Designing a minibinder against a rhodanese-like domain-containing protein from Bacillales

Target sequence: MSGKELKNIVEKKGKQFIDVRTVGEYRGNHMKGFQNIPLNELASKANQLDKNKEVIVICQSGMRSKQAAKMLKKLGFQQVINVSGGMNAL

Starting binder: QELTIEVFGNPTPRRRRVIRRIRRIIRRLQRRGHGITFTVTYDEEGEDNPGVENLIPTVMFIIYLWIRSQNQ

In silico complex, binder last:
């Protein structure tokens, strides 16, 4: 299975891939399929996300995305996945 | 380079079986020298959520991206 085929399957299952880095970091490079919601905007924009679907969060090193994962869980999101190590690992 | 995948949620019996399968795959990768860690944090407040998506495709996708990054 190619990476493109796997990515399409994950996207079609309604998963929500969020990059919580700054706009500048995201525009400099990012993974296809991740939308940008900077950490400082996440609480106010969380209502744009579906709390009943998986949310996958990433940042540069994993520290901001762990904070994001904890915030989303407190806001009622049912399953949040943090990729610790972040973009540095990917 | 190390990859850590942290899952927050309440595993059901079905998800426990899925998690065991993922851990088996990860142990095989670890024996080959890959620095992958997989952790699950249970929410003991006990919310039962029947609509949660299948975890295997998500984890496999993340591992795929990580392996691809090592080949560049």
């Amino acid at each position: 299975m190619s990476g493109k085929e796997l990515k399409n399957i994950v996207e079609k299952k309604g998963k929500q891939f969020i990059d919580v880095r700054t706009v500048g970091e995201y525009r400099g490079n990012h993974m296809k399929g991740f939308q940008n919601i900077p950490l400082n905007e996440l609480a106010s924009k969380a209502n744009q996300l579906d709390k009943n679907k998986e949310v996958i969060v990433i940042c540069q090193s994993g520290m901001r995305s762990k904070q994001a994962a904890k915030m989303l869980k407190k806001l009622g999101f049912q399953q949040v996945i943090n990729v610790s190590g972040g973009m540095n690992a990917l | 380079q190390e990859l850590t995948i942290e899952v927050f949620g309440n595993p059901t019996p079905r998800r426990r079986r899925v998690i065991r399968r993922i851990r088996r795959i990860i142990r095989r990768l670890q024996r080959r020298g890959h620095g992958i860690t997989f952790t699950v944090t249970y929410d003991e407040e006990g919310e039962d959520n029947p609509g949660v998506e299948n975890l295997i495709p998500t984890v496999m996708f993340i591992i795929y991206l990580w392996i691809r990054s090592q080949n560049q």

All structures and binding outcomes described here are computed predictions rather than measurements.

What happens when the binder takes F8M/I62V, in its first strand and second helix? Prediction: binding is impaired, and the starting design remains the current lead. Phe8 originally rests against target Ala69 and pairs its backbone with Val80, while Ile62 meets target Val83. The mutant cannot be placed reliably on the target, so reduced hydrophobic contact is only a possible explanation.

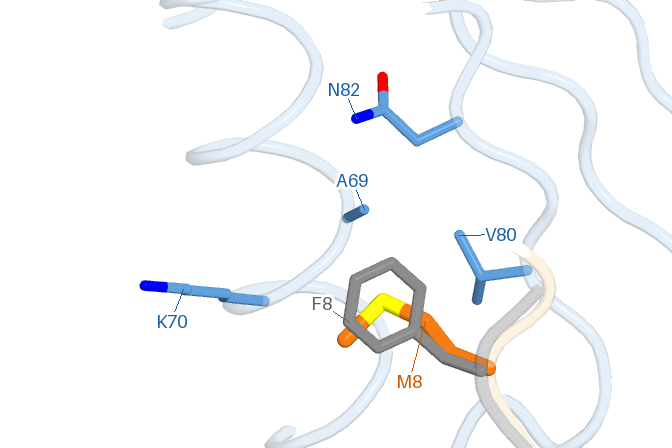
F8M near target Ala69 and Val80, with the old side chain gray, the new one orange and target residues blue. These views use one predicted model apiece and draw its polar contacts as dashes; the text counts only contacts that most of the models share.

What does G9A do in the first strand? Prediction: the design binds much more tightly and becomes the current lead. Gly9 only grazes target Lys73 and Gln78, whereas alanine settles against Gln79. Binder Phe8 now reaches target Lys73, and binder Asn10 and Leu55 gain backbone hydrogen bonds to target Gln78 and Glu54. Replacing flexible glycine probably steadies the strand for pairing.

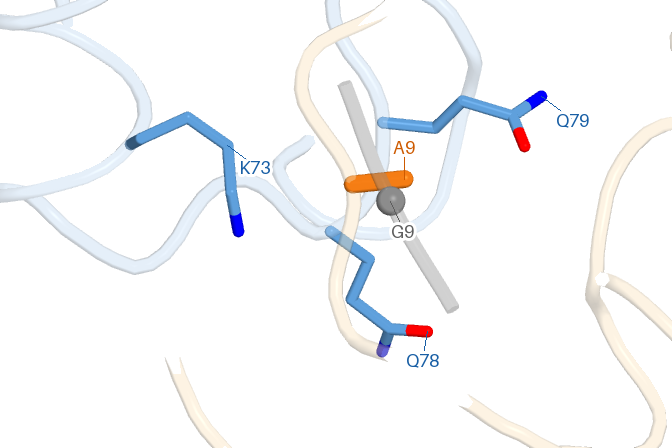
G9A beside target Lys73, Gln78 and Gln79.

How about G51A/W66Y, both in the second helix? Prediction: binding improves, and both mutations are kept. Position 51 stays in faint contact with target Asn52 and now brushes Gln79, while either ring at 66 skims target Ala89 and Leu90. Binder Leu55 loses its new hydrogen bond. These contacts do not explain the gain, though alanine may stabilize the helix.

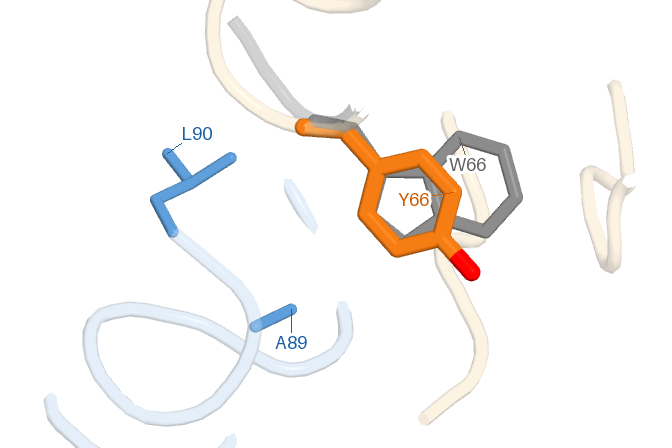
W66Y near target Ala89 and Leu90.

And E47R/L65F, in a loop and the second helix? Prediction: this pair binds more weakly. Position 47 hardly meets target Gln78 with either charge. Binder Leu65 sits against target Met31, and phenylalanine largely gives up that contact. The rigid ring may fit poorly, but the step does not separate the two mutations.

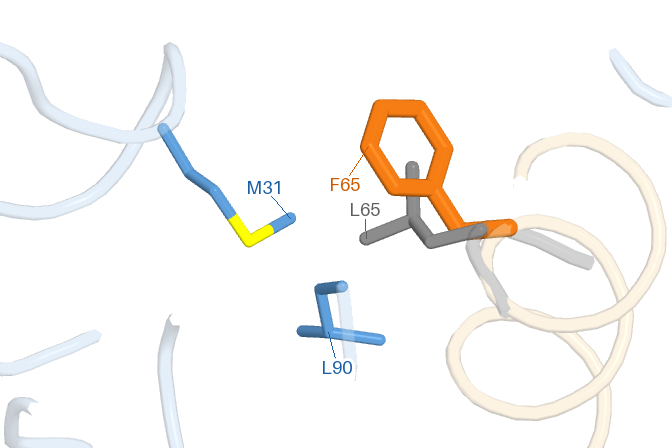
L65F near target Met31 and Leu90.

What follows from E6R in the first strand? Prediction: it impairs binding. Binder Glu6 forms a salt bridge with target Lys66 and both side-chain and backbone hydrogen bonds with Asn82. Arginine keeps the backbone pairing and finds target Ser84, but puts a positive charge near Lys66, probably trading attraction for repulsion. Binder Asn10 and Arg15 also lose hydrogen bonds.

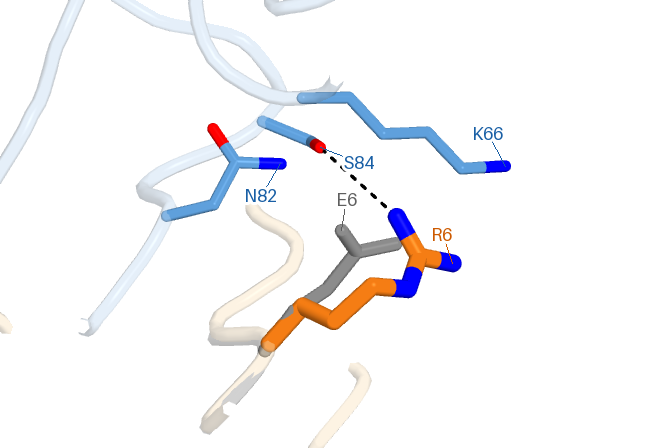
E6R among target Lys66, Asn82 and Ser84.

Where does T4I/L55N, in the first strand and second helix, leave the design? Prediction: binding is weaker. Isoleucine preserves Thr4's contact and backbone pairing with target Ser84. Binder Leu55 lies across target Gln79 and Ile81, whereas asparagine offers just a hydrogen bond to Gln79. Uncovering the hydrophobic Ile81 is a plausible cost.

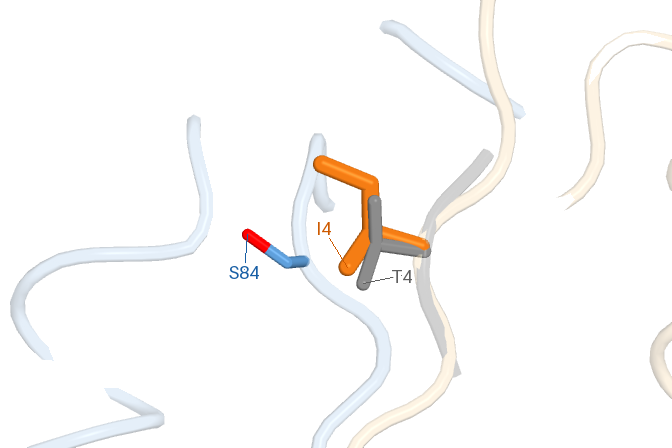
T4I beside target Ser84.

What about L3Y/F61Y, again in the first strand and second helix? Prediction: the two together impair binding. Tyr3 reaches target Val83, Ala89 and Leu90 more fully than leucine does, and Tyr61 adds target Phe17 to the existing contacts with Leu6, Lys7 and Val10. Binder Thr4, however, loses its packing against target Ser84. The added contacts leave the result unexplained, although partly burying a hydroxyl can be costly.

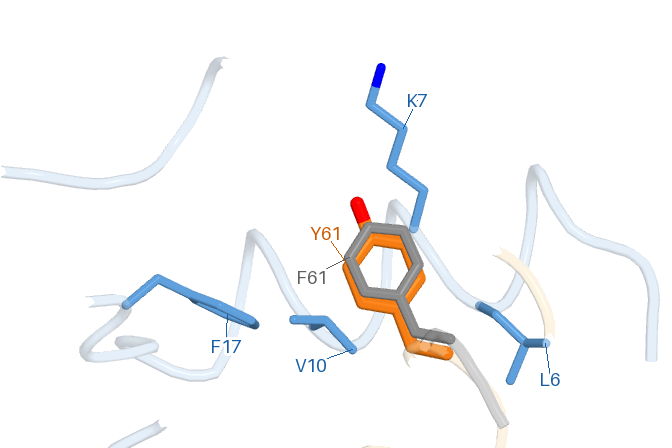
F61Y among target Leu6, Lys7, Val10 and Phe17.

Does A9M in the first strand make a difference? Prediction: binding is essentially unchanged, and Ala9 stays. Both side chains lean on target Gln79. Binder Leu55 regains its hydrogen bond to target Glu54, while binder Arg15 loses one to Gln79. A methyl group appears to supply what this position needs.

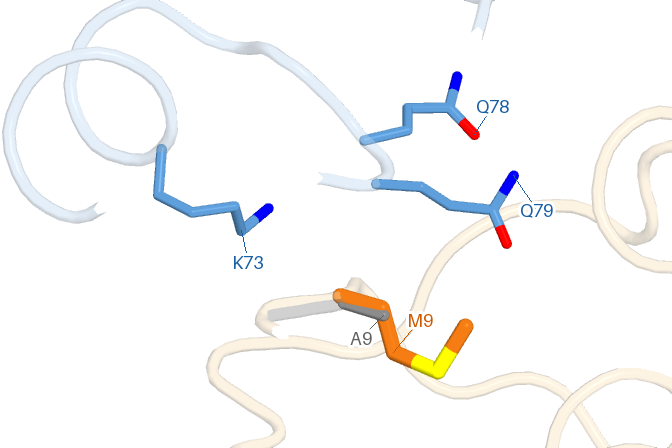
A9M beside target Lys73, Gln78 and Gln79.

How does E6L/S69E, in the first strand and second helix, fare? Prediction: it binds far more weakly. Leucine cannot reproduce Glu6's salt bridge to target Lys66. The step also replaces binder Ser69, which hydrogen-bonds to the backbone of target Ala89 and touches Leu90. No dependable bound arrangement emerges, so either loss could matter.

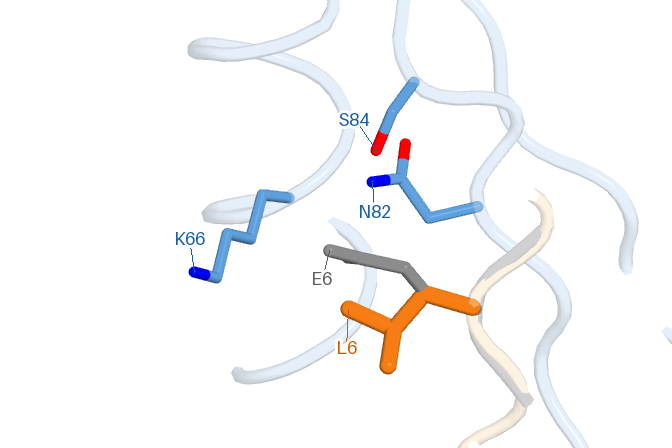
E6L near target Lys66, Asn82 and Ser84.

What comes of N10L, in the loop after the first strand? Prediction: binding is strongly impaired. Binder Asn10 hydrogen-bonds to target Lys73 and pairs its backbone with Gln78. Leucine loses both bonds and merely brushes Gln78, and binder Ala9 slips off target Gln79. The polar asparagine seems to fasten this end of the strand.

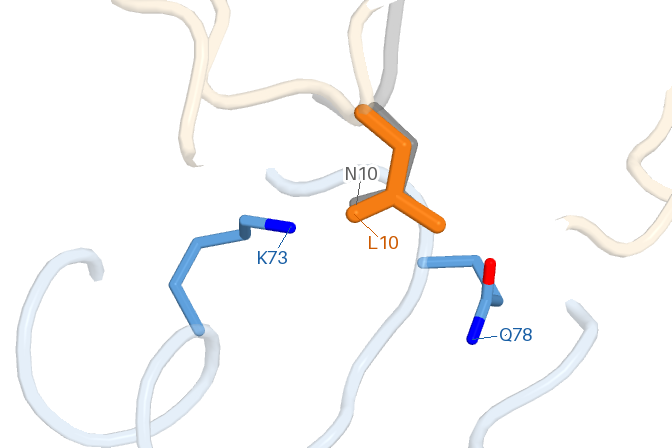
N10L beside target Lys73 and Gln78.

And E6K in the first strand? Prediction: the design binds much more weakly. Of glutamate's interactions with target Lys66 and Asn82, only the backbone pairing with Asn82 survives. Binder Ala9 and Arg15 also let go of target Gln79. Unlike arginine, lysine finds no bond to Ser84, which may explain its larger penalty.

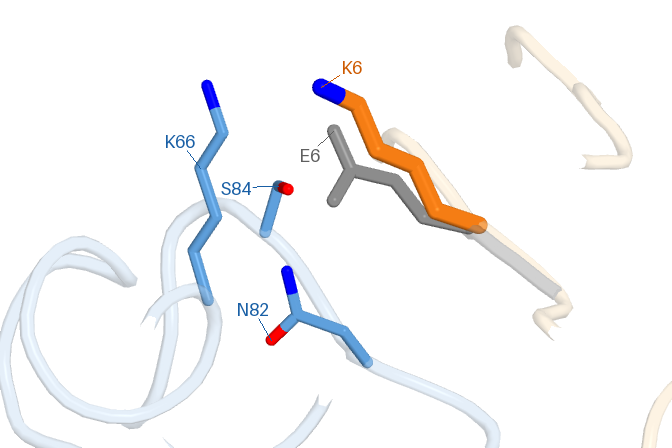
E6K near target Lys66, Asn82 and Ser84.

What is the effect of N49D/L55I, just before and within the second helix? Prediction: binding weakens. Binder Asn49 hydrogen-bonds to the backbone of target Asn52 and rests on Gln78. Aspartate, lacking the amide hydrogen donor, loses that bond and most of the contact. Ile55 retains target Gln79 and Ile81 and adds Glu54. Position 49 is the likelier cause, though binder Arg15 also loses its bond to Gln79.

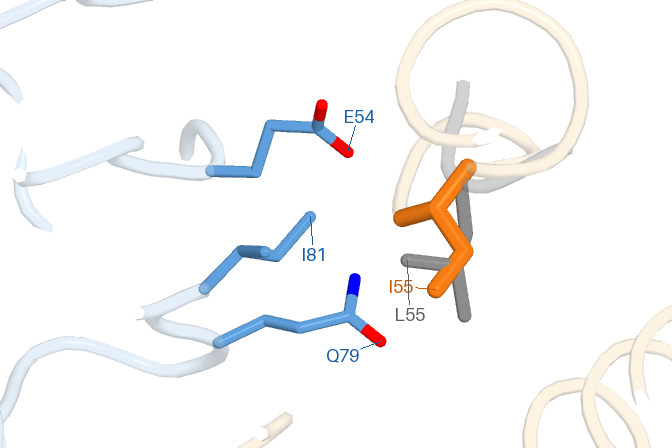
L55I against target Glu54, Gln79 and Ile81.

What does P50E do at the start of the second helix? Prediction: binding is tighter, making this the current lead. Proline has no lasting target contact, while glutamate lightly reaches target Asn52 and Lys53. Binder Asn10 and Asn49 gain packing against target Gln78 and Asn52, respectively. A negative charge suits the beginning of a helix and may also be drawn to Lys53.

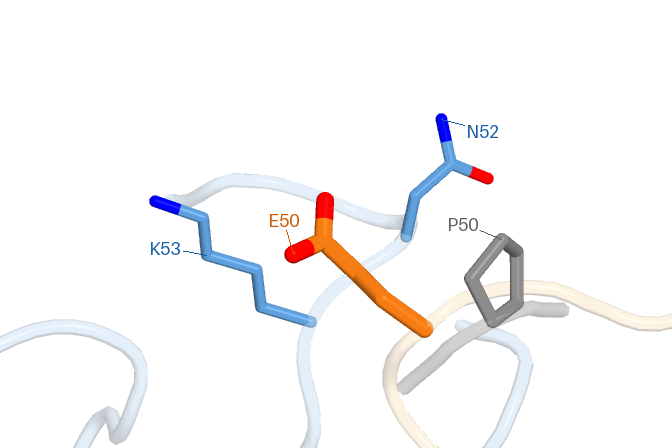
P50E near target Asn52 and Lys53.

How does F61L in the second helix compare? Prediction: binding stays about the same, so the mutation is not adopted. Phenylalanine covers target Leu6, Lys7 and Val10, while leucine meets Leu6 and Phe17. Binder Tyr64 loses contact with target Gly3. This largely hydrophobic patch apparently does not require an aromatic ring.

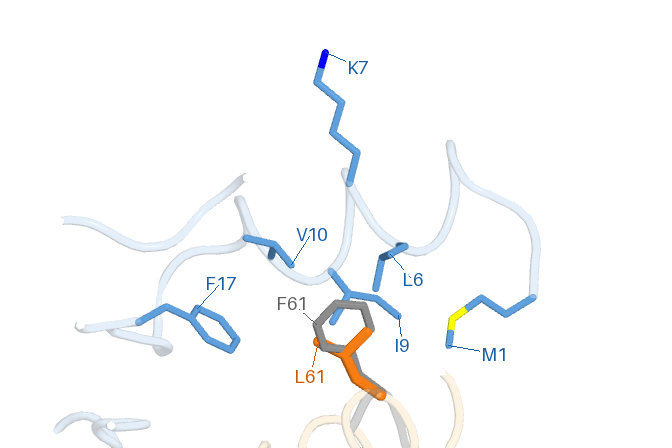
F61L among target Leu6, Lys7, Val10 and Phe17.

What about F61L/Y64R, one helical turn apart? Prediction: binding improves, and both mutations enter the current lead. Leu61 keeps only target Leu6, and position 64 shifts from target Gly3 to Met1. Since F61L alone is neutral, Y64R appears to supply the gain, at least alongside Leu61. Arginine's long, flexible side chain may follow the target's amino terminus better.

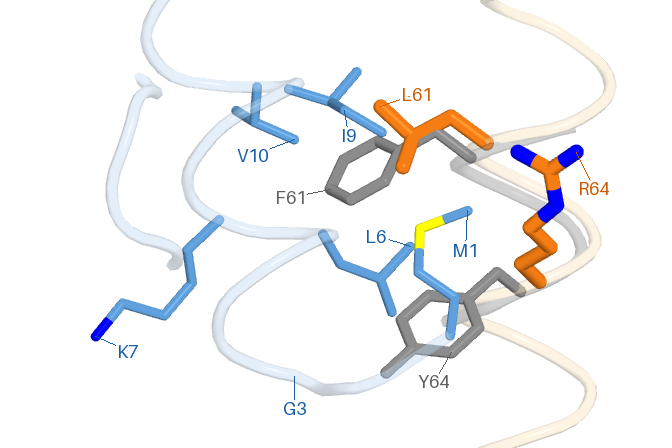
F61L/Y64R near target Met1, Gly3 and Leu6.

How does E50V/R68H, at opposite ends of the second helix, turn out? Prediction: it greatly impairs binding. In the current lead, Glu50 lies against target Lys53, despite the like charge of target Asp50 nearby. Valine makes no lasting contact, and its neighbors Asn49 and Ala51 lose their hold on target Asn52 and Lys53. His68 keeps arginine's hydrogen bond to the backbone of target Met1 but loses Ser2. Both ends seem to loosen.

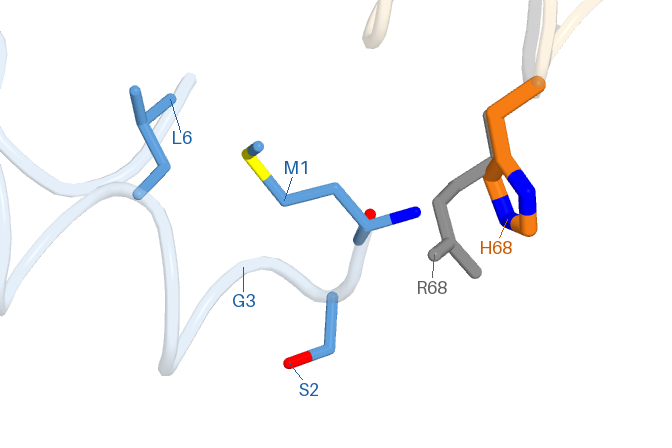
R68H near target Met1 and Ser2.

What results from E2L/V7Q, just before and within the first strand? Prediction: the design binds more weakly. Position 2 remains peripheral, near target Ala89. Gln7 hydrogen-bonds to target Gln79, which valine only skims, but binder Glu6, Ala9 and Asn10 lose contacts with target Lys66, Gln79 and Gln78, respectively. Valine favors strands, so replacing it may unsettle the pairing despite some new packing elsewhere.

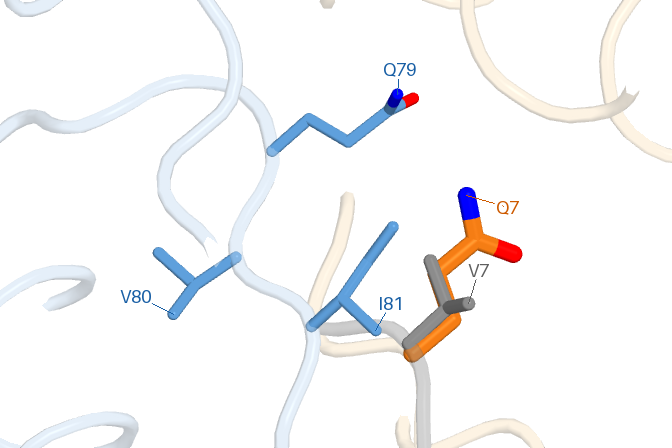
V7Q beside target Gln79, Val80 and Ile81.

And F8L/N49H, in the first strand and the loop before the second helix? Prediction: binding is far weaker. Binder Phe8 spans target Lys66, Ala69, Lys70 and Lys73, and leucine no longer reaches Lys66. His49 stays against target Asn52 and Gln78 but loses the hydrogen bond to Asn52. Binder Glu6, Asn10 and Glu50 shed packing too. Both mutations plausibly contribute.

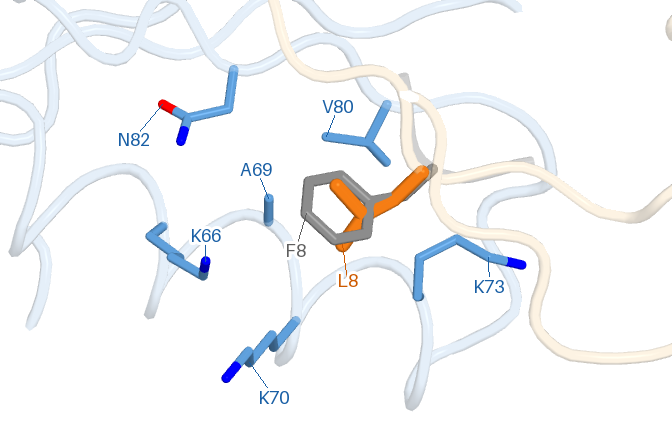
F8L among target Lys66, Ala69, Lys70 and Lys73.

What does E6I do in the first strand? Prediction: it impairs binding. Isoleucine keeps the backbone pairing with target Asn82 and touches Ser84, but forfeits the Lys66 salt bridge and the side-chain bond to Asn82. Binder Phe8 also leaves Lys66. With no positive charge introduced, the result suggests that glutamate's own interactions matter.

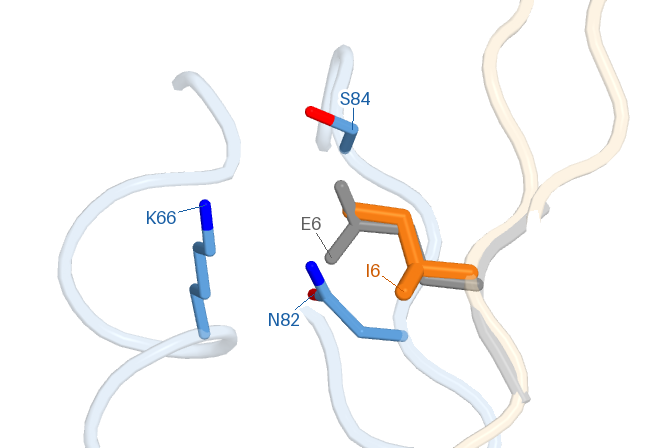
E6I near target Lys66, Asn82 and Ser84.

The best design carries G9A/P50E/G51A/F61L/Y64R/W66Y. It has a confidently modelled interface and is predicted to bind much more tightly than the starting binder.

Final binder: QELTIEVFANPTPRRRRVIRRIRRIIRRLQRRGHGITFTVTYDEEGEDNEAVENLIPTVMLIIRLYIRSQNQ

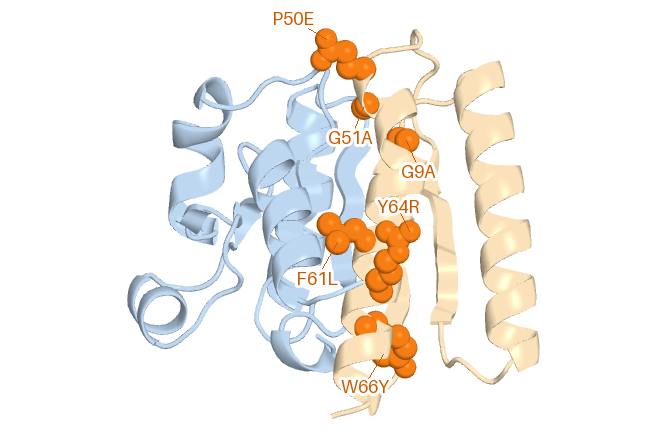
The final complex, with the target pale blue, the binder pale orange and side chains that differ from the start as orange spheres.

What, then, does this target want? The predictions favor a binder strand whose positions 4, 6, 8 and 10 pair with the backbone of target Ser84, Asn82, Val80 and Gln78. Along it, they favor glutamate at 6 facing target Lys66, alanine or methionine rather than glycine at 9, and asparagine at 10. Phenylalanine at 8 also looks preferable, though it is only ever changed alongside another residue.

On the binder's second helix, the favored design lays hydrophobic residues at 55, 61, 62 and 65 over target Ile81, Leu6, Val83 and Met31. Asn49 and Glu50 hold one end against target Asn52 and Lys53, while Arg64 and Arg68 meet the target's amino terminus at the other.

The predictions argue against positive or hydrophobic residues at binder position 6 and leucine at 10. Less certainly, because the evidence comes from paired mutations, they disfavor replacing Asn49, making 55 polar or enlarging 65.